Designing a minibinder against a Kribbella DksA C4-type domain-containing protein

Target sequence: MTHQISAADNRRLEPAQLTVLRASLYEQLLFRRQQLRDIARSADDVSGTAGARDTAAHSEIRDKLAVAARTALADTEAALARMDAGRYGGCGRCGRTISLQCLSVHPQARYCTLCQHFLVTQQ

Starting binder: QDKKVQLIDSGNQRFFRKYLNEGEDLDEEELEEELYEDFEELLEEVFGDDPEEFEEMEDMFEEIFEMLFSQLKSFRRRRRRR

A model of the two together, with the target as the first chain:
């Protein structure tokens, strides 16, 4: 950690709003952990049974779901870490406050709407 | 295909949140019916312009739905026991 911890902070969010958002993030965390366990269990079920054997297409889709779930889990964990550090709600690119409307829908968001748009078009 | 899988996953996360928070009065049969309606609507939004791709993935939609419904049932049971 080479930079001073600065408050890219929770300034525009009230404690009650943070409590609701933290609960939403924790629900996402539990959902993603269980989702990954279920995906892994589905893959293991084909190994010991002569029943319906996975096709290559099923395995590919299951792998893509696992990638999506791991990405969402990592984003959720990072958002909780930002909240614990007092840095939740700031855009990771420009530093501006992410709107409550955006956070209500995407509590794991790292970027404000404008920067998210720029990142999509730049890539 | 990767984009469409991400849209399904994102939609499923929305449904999980919706029914975990707003569906407590539904029994399991009602829950399954409402969740399935939402899931079908999502599939139509994602694959409505590409019926060949829908058919290629059709077998997986049942598995995906069953996983989501199972997760939702499990979390609702946990909340009722608290």
């Amino acid at each position: 950690m080479t930079h001073q911890i600065s408050a890219a902070d929770n300034r525009r969010l009230e404690p009650a709003q943070l409590t609701v958002l933290r609960a939403s993030l924790y629900e996402q965390l539990l959902f993603r952990r269980q989702q990954l366990r279920d995906i892994a269990r589905s893959a293991d079920d084909v190994s010991g049974t002569a029943g319906a054997r996975d096709t290559a297409a099923h395995s590919e889709i299951r792998d893509k779901l696992a990638v999506a779930a791991r990405t969402a889990l990592a984003d959720t964990e990072a958002a909780l870490a930002r909240m614990d550090a007092g840095r939740y709600g700031g855009c990771g690119r420009c530093g501006r406050t992410i709107s409550l409307q955006c956070l209500s829908v995407h509590p794991q968001a790292r970027y404000c709407t404008l920067c998210q748009h720029f990142l999509v078009t730049q890539q | 295909q990767d984009k469409k899988v991400q849209l399904i996953d994102s939609g499923n996360q929305r449904f999980f949140r919706k029914y975990l928070n707003e569906g407590e009065d539904l029994d399991e049969e009602e829950l399954e019916e409402e969740l399935y309606e939402d899931f079908e609507e999502l599939l139509e939004e994602v694959f409505g312009d590409d019926p060949e791709e829908f058919e290629e993935m059709e077998d997986m939609f049942e598995e995906i739905f069953e996983m989501l419904f199972s997760q939702l049932k499990s979390f609702r049971r946990r909340r009722r026991r608290r």

None of these binders was made or tested, so all structures and binding effects are computed predictions.

Trial 1. What happens when the binder's phenylalanine 16 goes to leucine and methionine 57 to isoleucine?

Prediction: The modelled interface deteriorates, so the starting design remains the current lead. Leu16 still rests on the target's Phe31, and Ile57 adds target Ala57 and His58 to the existing Ile61 contact. However, binder Asp9 and Gln13 lose hydrogen bonds to target Gln35 and Arg32, respectively, which may outweigh the extra packing.

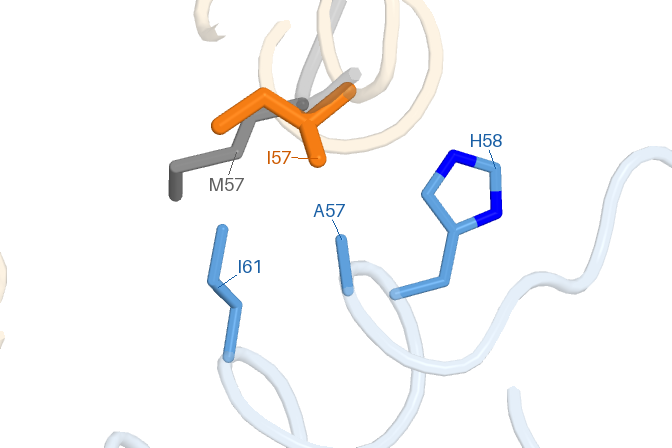
Methionine 57 to isoleucine near target Ala57, His58 and Ile61, with the old binder overlaid on the new pose (old side chain gray, new orange, target blue). Only one of the repeated predictions is pictured each time, with dashes for its possible hydrogen bonds; the description keeps to bonds found in a majority of the models.

Trial 2. How does the binder respond to glutamine 1 to serine with methionine 67 to asparagine?

Prediction: The predicted effect is negligible, and neither mutation is kept. Either N-terminal residue only grazes the target's Lys64. Asn67 stays against target Asp38 but gives up Ile39, suggesting that this hydrophobic contact is dispensable.

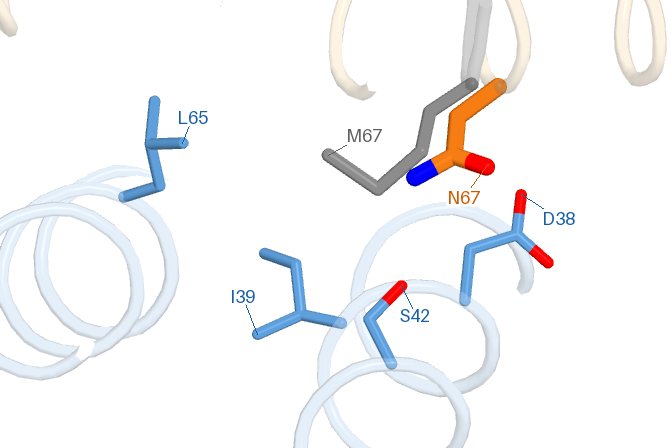
Methionine 67 to asparagine beside target Asp38 and Ile39.

Trial 3. What follows from aspartate 9 to proline and leucine 68 to isoleucine?

Prediction: The pair is predicted to weaken binding greatly and is discarded. No reliable pose emerges. In the current lead, Asp9 forms a salt bridge with target Arg32, hydrogen-bonds to Gln35 and lies against Ala68, while binder Leu68 meets target Phe31. Proline removes the charge and may distort the first helix, though isoleucine could also contribute.

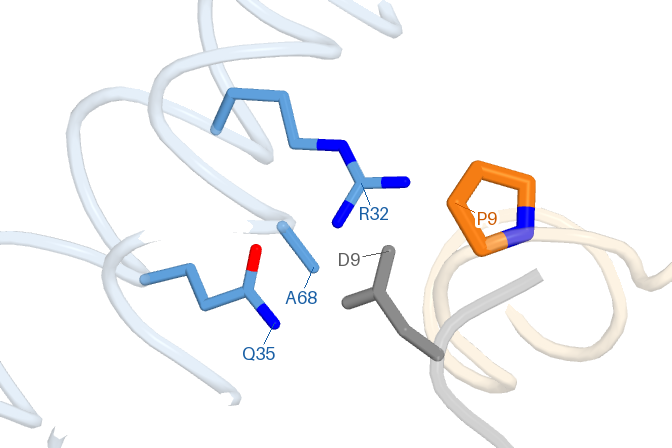
Aspartate 9 to proline, overlaid on the earlier pose near target Arg32, Gln35 and Ala68.

Trial 4. What about glutamine 1 to arginine with valine 5 to leucine?

Prediction: The predicted effect is negative, and the current lead stands. Val5 sits against the target's Lys64 and Leu65, whereas Leu5 trades Leu65 for Ile61, and Arg1 merely brushes Ile61. Binder Asp9 also leaves target Ala68, so the larger leucine may nudge the first helix out of place.

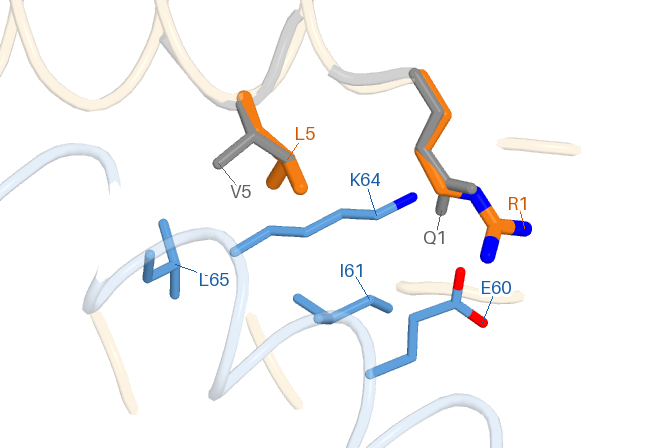
Valine 5 to leucine and glutamine 1 to arginine near target Ile61, Lys64 and Leu65.

Trial 5. In the third helix, what do glutamate 63 to serine and phenylalanine 75 to tryptophan do?

Prediction: The modelled interface deteriorates sharply, and both mutations are dropped. The short, neutral Ser63 loses glutamate's salt bridge to target Arg62 and hydrogen bond to Ser42. Trp75 meets target Leu30 just as phenylalanine does. Either lost polar bonding or added bulk could be responsible.

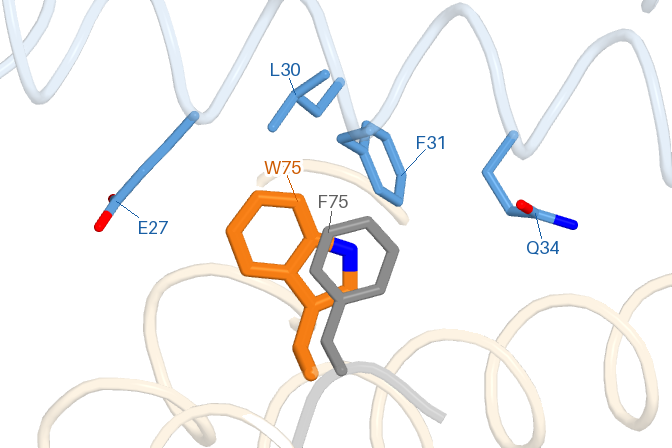
Phenylalanine 75 to tryptophan near target Leu30 and Phe31.

Trial 6. How does glutamine 1 to tryptophan fare alongside aspartate 9 to glutamine?

Prediction: These mutations are predicted to weaken binding severely and are set aside. The binder cannot be placed with confidence. Gln9 can hydrogen-bond but has no charge to pair with target Arg32, a likelier cause than the change at the loosely engaged N-terminus.

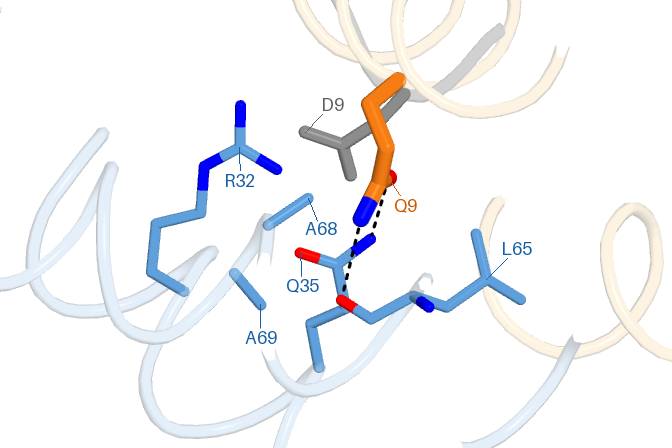
Aspartate 9 to glutamine near target Arg32, Gln35 and Ala68.

Trial 7. What comes of aspartate 59 to glycine and phenylalanine 75 to tyrosine?

Prediction: The modelled interface is about as good as before, so the current lead stays. Gly59 gives up most of aspartate's contact with target His58, apparently at little cost. Tyr75 preserves the six-membered ring and its packing against target Leu30.

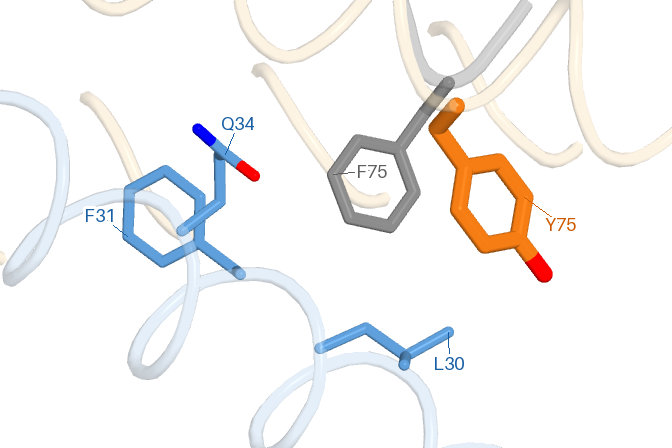
Phenylalanine 75 to tyrosine beside target Leu30, Phe31 and Gln34.

Trial 8. What is the effect of arginine 17 to aspartate with leucine 20 to lysine?

Prediction: Predicted binding is essentially unchanged, and the pair is not adopted. Asp17 loses arginine's hydrogen bond to the backbone of target Ser104. Lys20 keeps leucine's packing on target Glu27 and adds a salt bridge to it, so loss and gain may cancel.

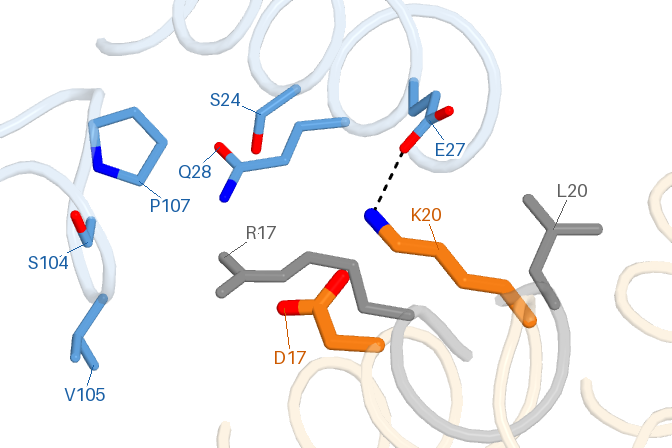
Arginine 17 to aspartate and leucine 20 to lysine near target Glu27, Gln28 and Ser104.

Trial 9. How does the binder fare with glutamine 1 to methionine and leucine 20 to glutamate?

Prediction: The pair is predicted to weaken binding and is left behind. Met1 gains packing on the target's Ile61 and Lys64, but Glu20 makes no lasting contact, and binder Phe75 slips off target Leu30. Repulsion from target Glu27 would explain why glutamate appears less welcome here than leucine or lysine.

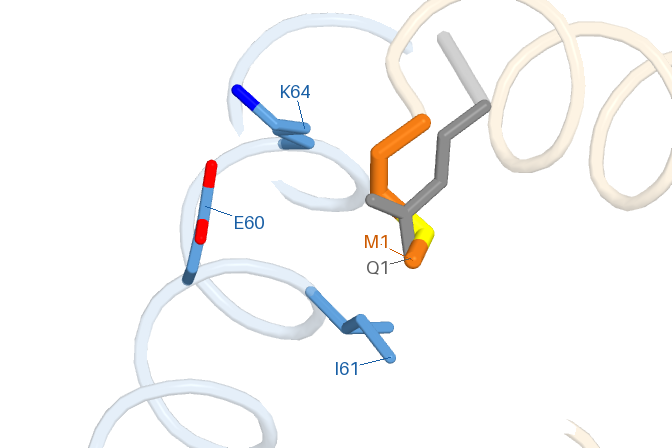
Glutamine 1 to methionine near target Glu60, Ile61 and Lys64.

Trial 10. What results from aspartate 9 to arginine and phenylalanine 75 to methionine?

Prediction: The predicted effect is strongly negative, leaving the current lead in place. The pose becomes uncertain. Arg9 would bring a positive charge toward target Arg32, turning attraction into repulsion, while Met75 removes the ring that lay on target Leu30.

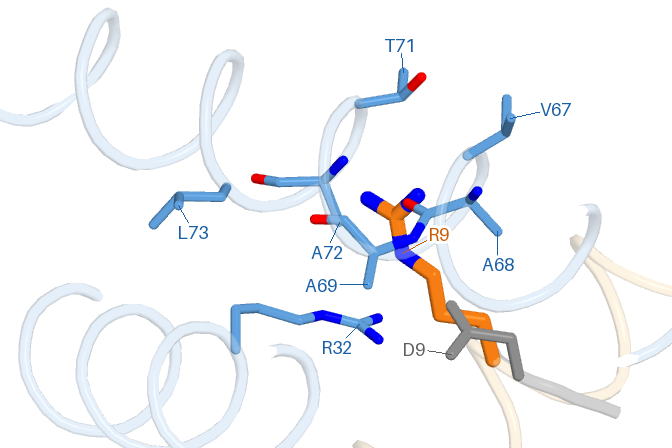
Aspartate 9 to arginine, overlaid on the earlier pose near target Arg32 and Ala68.

Trial 11. What do phenylalanine 16 to valine and asparagine 21 to histidine bring?

Prediction: The net predicted effect is neutral, and neither is carried forward. Val16 still reaches target Phe31, so a ring seems optional here. His21 hydrogen-bonds to target Glu27, which asparagine only skims, perhaps offsetting the hydrogen bonds lost by binder Asp9 and Gln13.

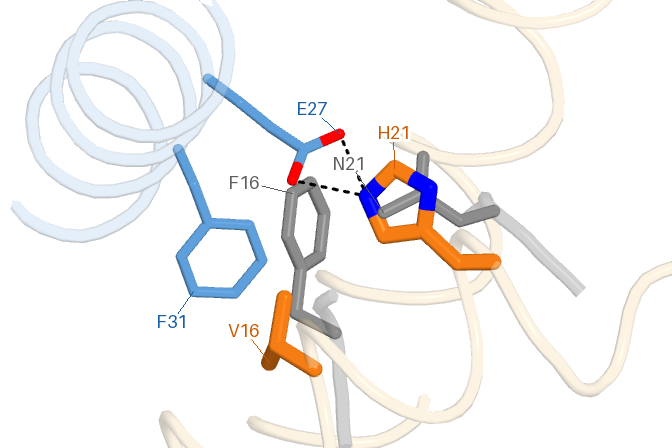
Phenylalanine 16 to valine and asparagine 21 to histidine near target Glu27 and Phe31.

Trial 12. What happens with aspartate 9 to tyrosine and asparagine 12 to phenylalanine?

Prediction: The modelled interface deteriorates badly, and the pair is rejected. No dependable binding arrangement is found. Tyr9 cannot replace the salt bridge to target Arg32, and Phe12 may add crowding where asparagine lightly touches target Phe31.

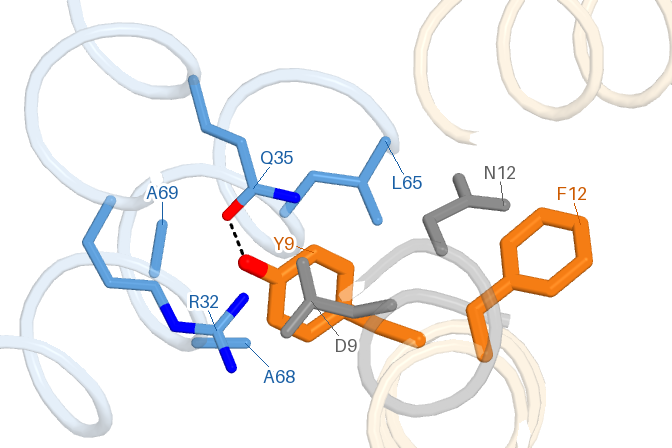
Aspartate 9 to tyrosine and asparagine 12 to phenylalanine near target Arg32, Gln35 and Leu65.

Trial 13. And asparagine 12 to valine with glutamate 63 to tryptophan?

Prediction: Modelled binding holds roughly steady, so the current lead is retained. Val12 skims the target's Phe31 and Gln35. Trp63 exchanges glutamate's bonds to target Arg62 and Ser42 for packing on Ile39 and Ser42. The salt bridge thus seems replaceable, perhaps because tryptophan covers surface that serine in trial 5 cannot.

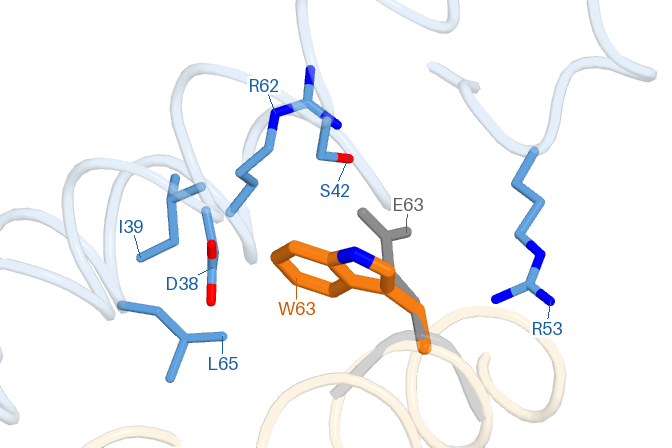
Glutamate 63 to tryptophan near target Ile39, Ser42 and Arg62.

Trial 14. What is the result of glutamine 13 to glutamate and methionine 60 to leucine?

Prediction: The pair is predicted to strengthen binding, and this variant becomes the current lead. Gln13 hydrogen-bonds to the target's Gln28 and Arg32 and packs around Phe31; Glu13 trades these contacts for a salt bridge to Arg32, joining binder Asp9 there. Leu60 keeps methionine's contacts with target His58 and Ile61. The added charge pairing is a plausible reason, but neither mutation is tested alone.

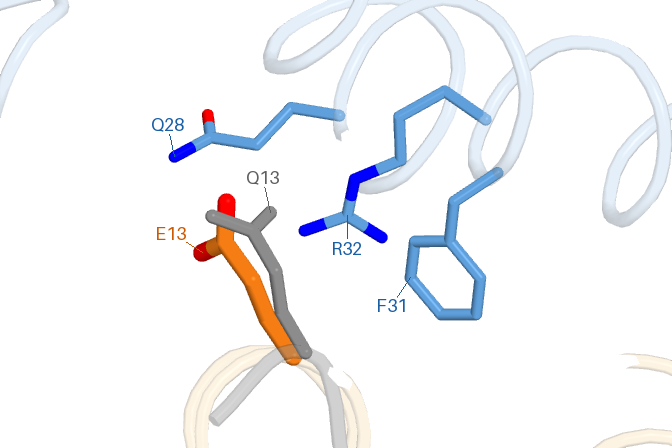
Glutamine 13 to glutamate beside target Gln28, Phe31 and Arg32.

Trial 15. On that design, what do aspartate 9 to glutamate and arginine 17 to leucine do?

Prediction: The predicted effect is steeply negative, and both are discarded. The model settles on no trustworthy pose. Arg17 only grazes the target's Gln28 and Val105 in the current lead, so suspicion falls on Glu9. It keeps the charge but is longer, suggesting that the site between target Arg32 and Ala68 selects for size too.

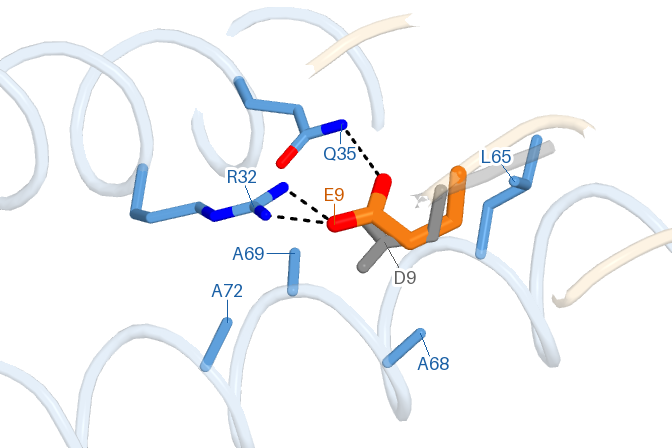
Aspartate 9 to glutamate near target Arg32, Gln35 and Ala68.

Trial 16. What follows from asparagine 12 to leucine and methionine 67 to glutamate?

Prediction: The modelled interface improves, and both mutations join the current lead. Leu12 lightly touches the target's Phe31 and Gln35, where asparagine had no stable contact. Like methionine, Glu67 lies against target Asp38, now with matching charges, but it also forms a salt bridge to Arg62. That attraction, unavailable to methionine or asparagine, may outweigh the repulsion, although Leu12 could share the credit.

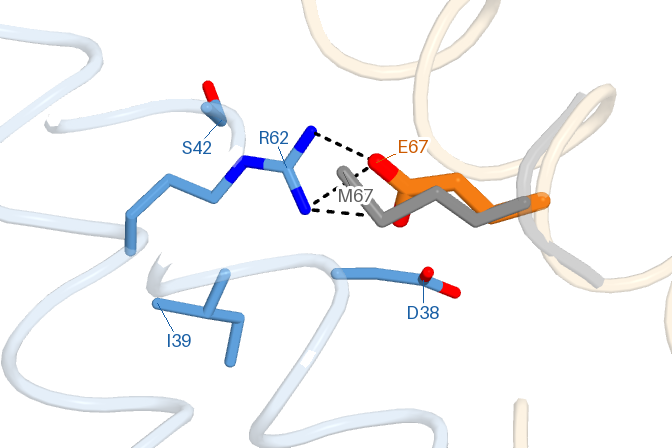
Methionine 67 to glutamate near target Asp38 and Arg62.

The best design overall carries Leu12, Glu13, Leu60 and Glu67. It has a confidently modelled interface and is predicted to bind far better than the starting design.

Final binder: QDKKVQLIDSGLERFFRKYLNEGEDLDEEELEEELYEDFEELLEEVFGDDPEEFEEMEDLFEEIFEELFSQLKSFRRRRRRR

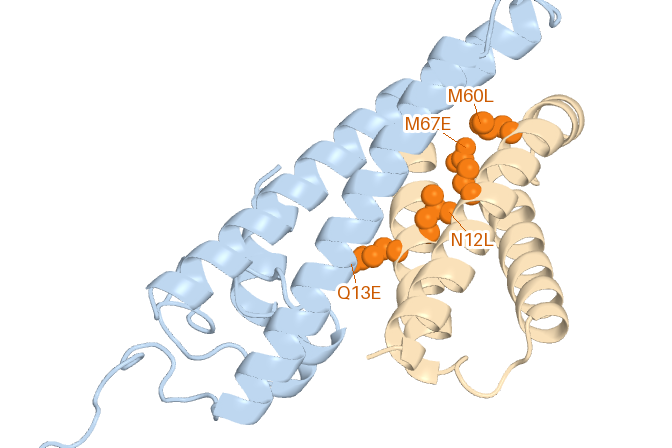
The final complex, with the target pale blue, the binder pale orange and the changed side chains as orange spheres.

The predictions favor acidic side chains facing the target's arginines. Above all, they favor binder Asp9 against target Arg32: every replacement, each made alongside another mutation, loses a reliable pose. Glutamate suits nearby position 13, although in the final model it hydrogen-bonds to target Gln28 rather than pairing with Arg32. Binder Glu63 and Glu67 both engage target Arg62, while binder Asp2 and Arg79 pair with target Lys64 and Glu27, respectively.

They also favor hydrophobic packing around these charges: binder Val5 and Ile8 on target Leu65, Phe16 and Leu68 on target Phe31, Met57 and Leu60 on target His58 and Ile61, and phenylalanine or tyrosine at 75 on target Leu30. Chiefly, avoid changing Asp9, even to glutamate. On less certain evidence, avoid an acid at binder position 20, a larger residue at 5, and serine at 63 combined with tryptophan at 75.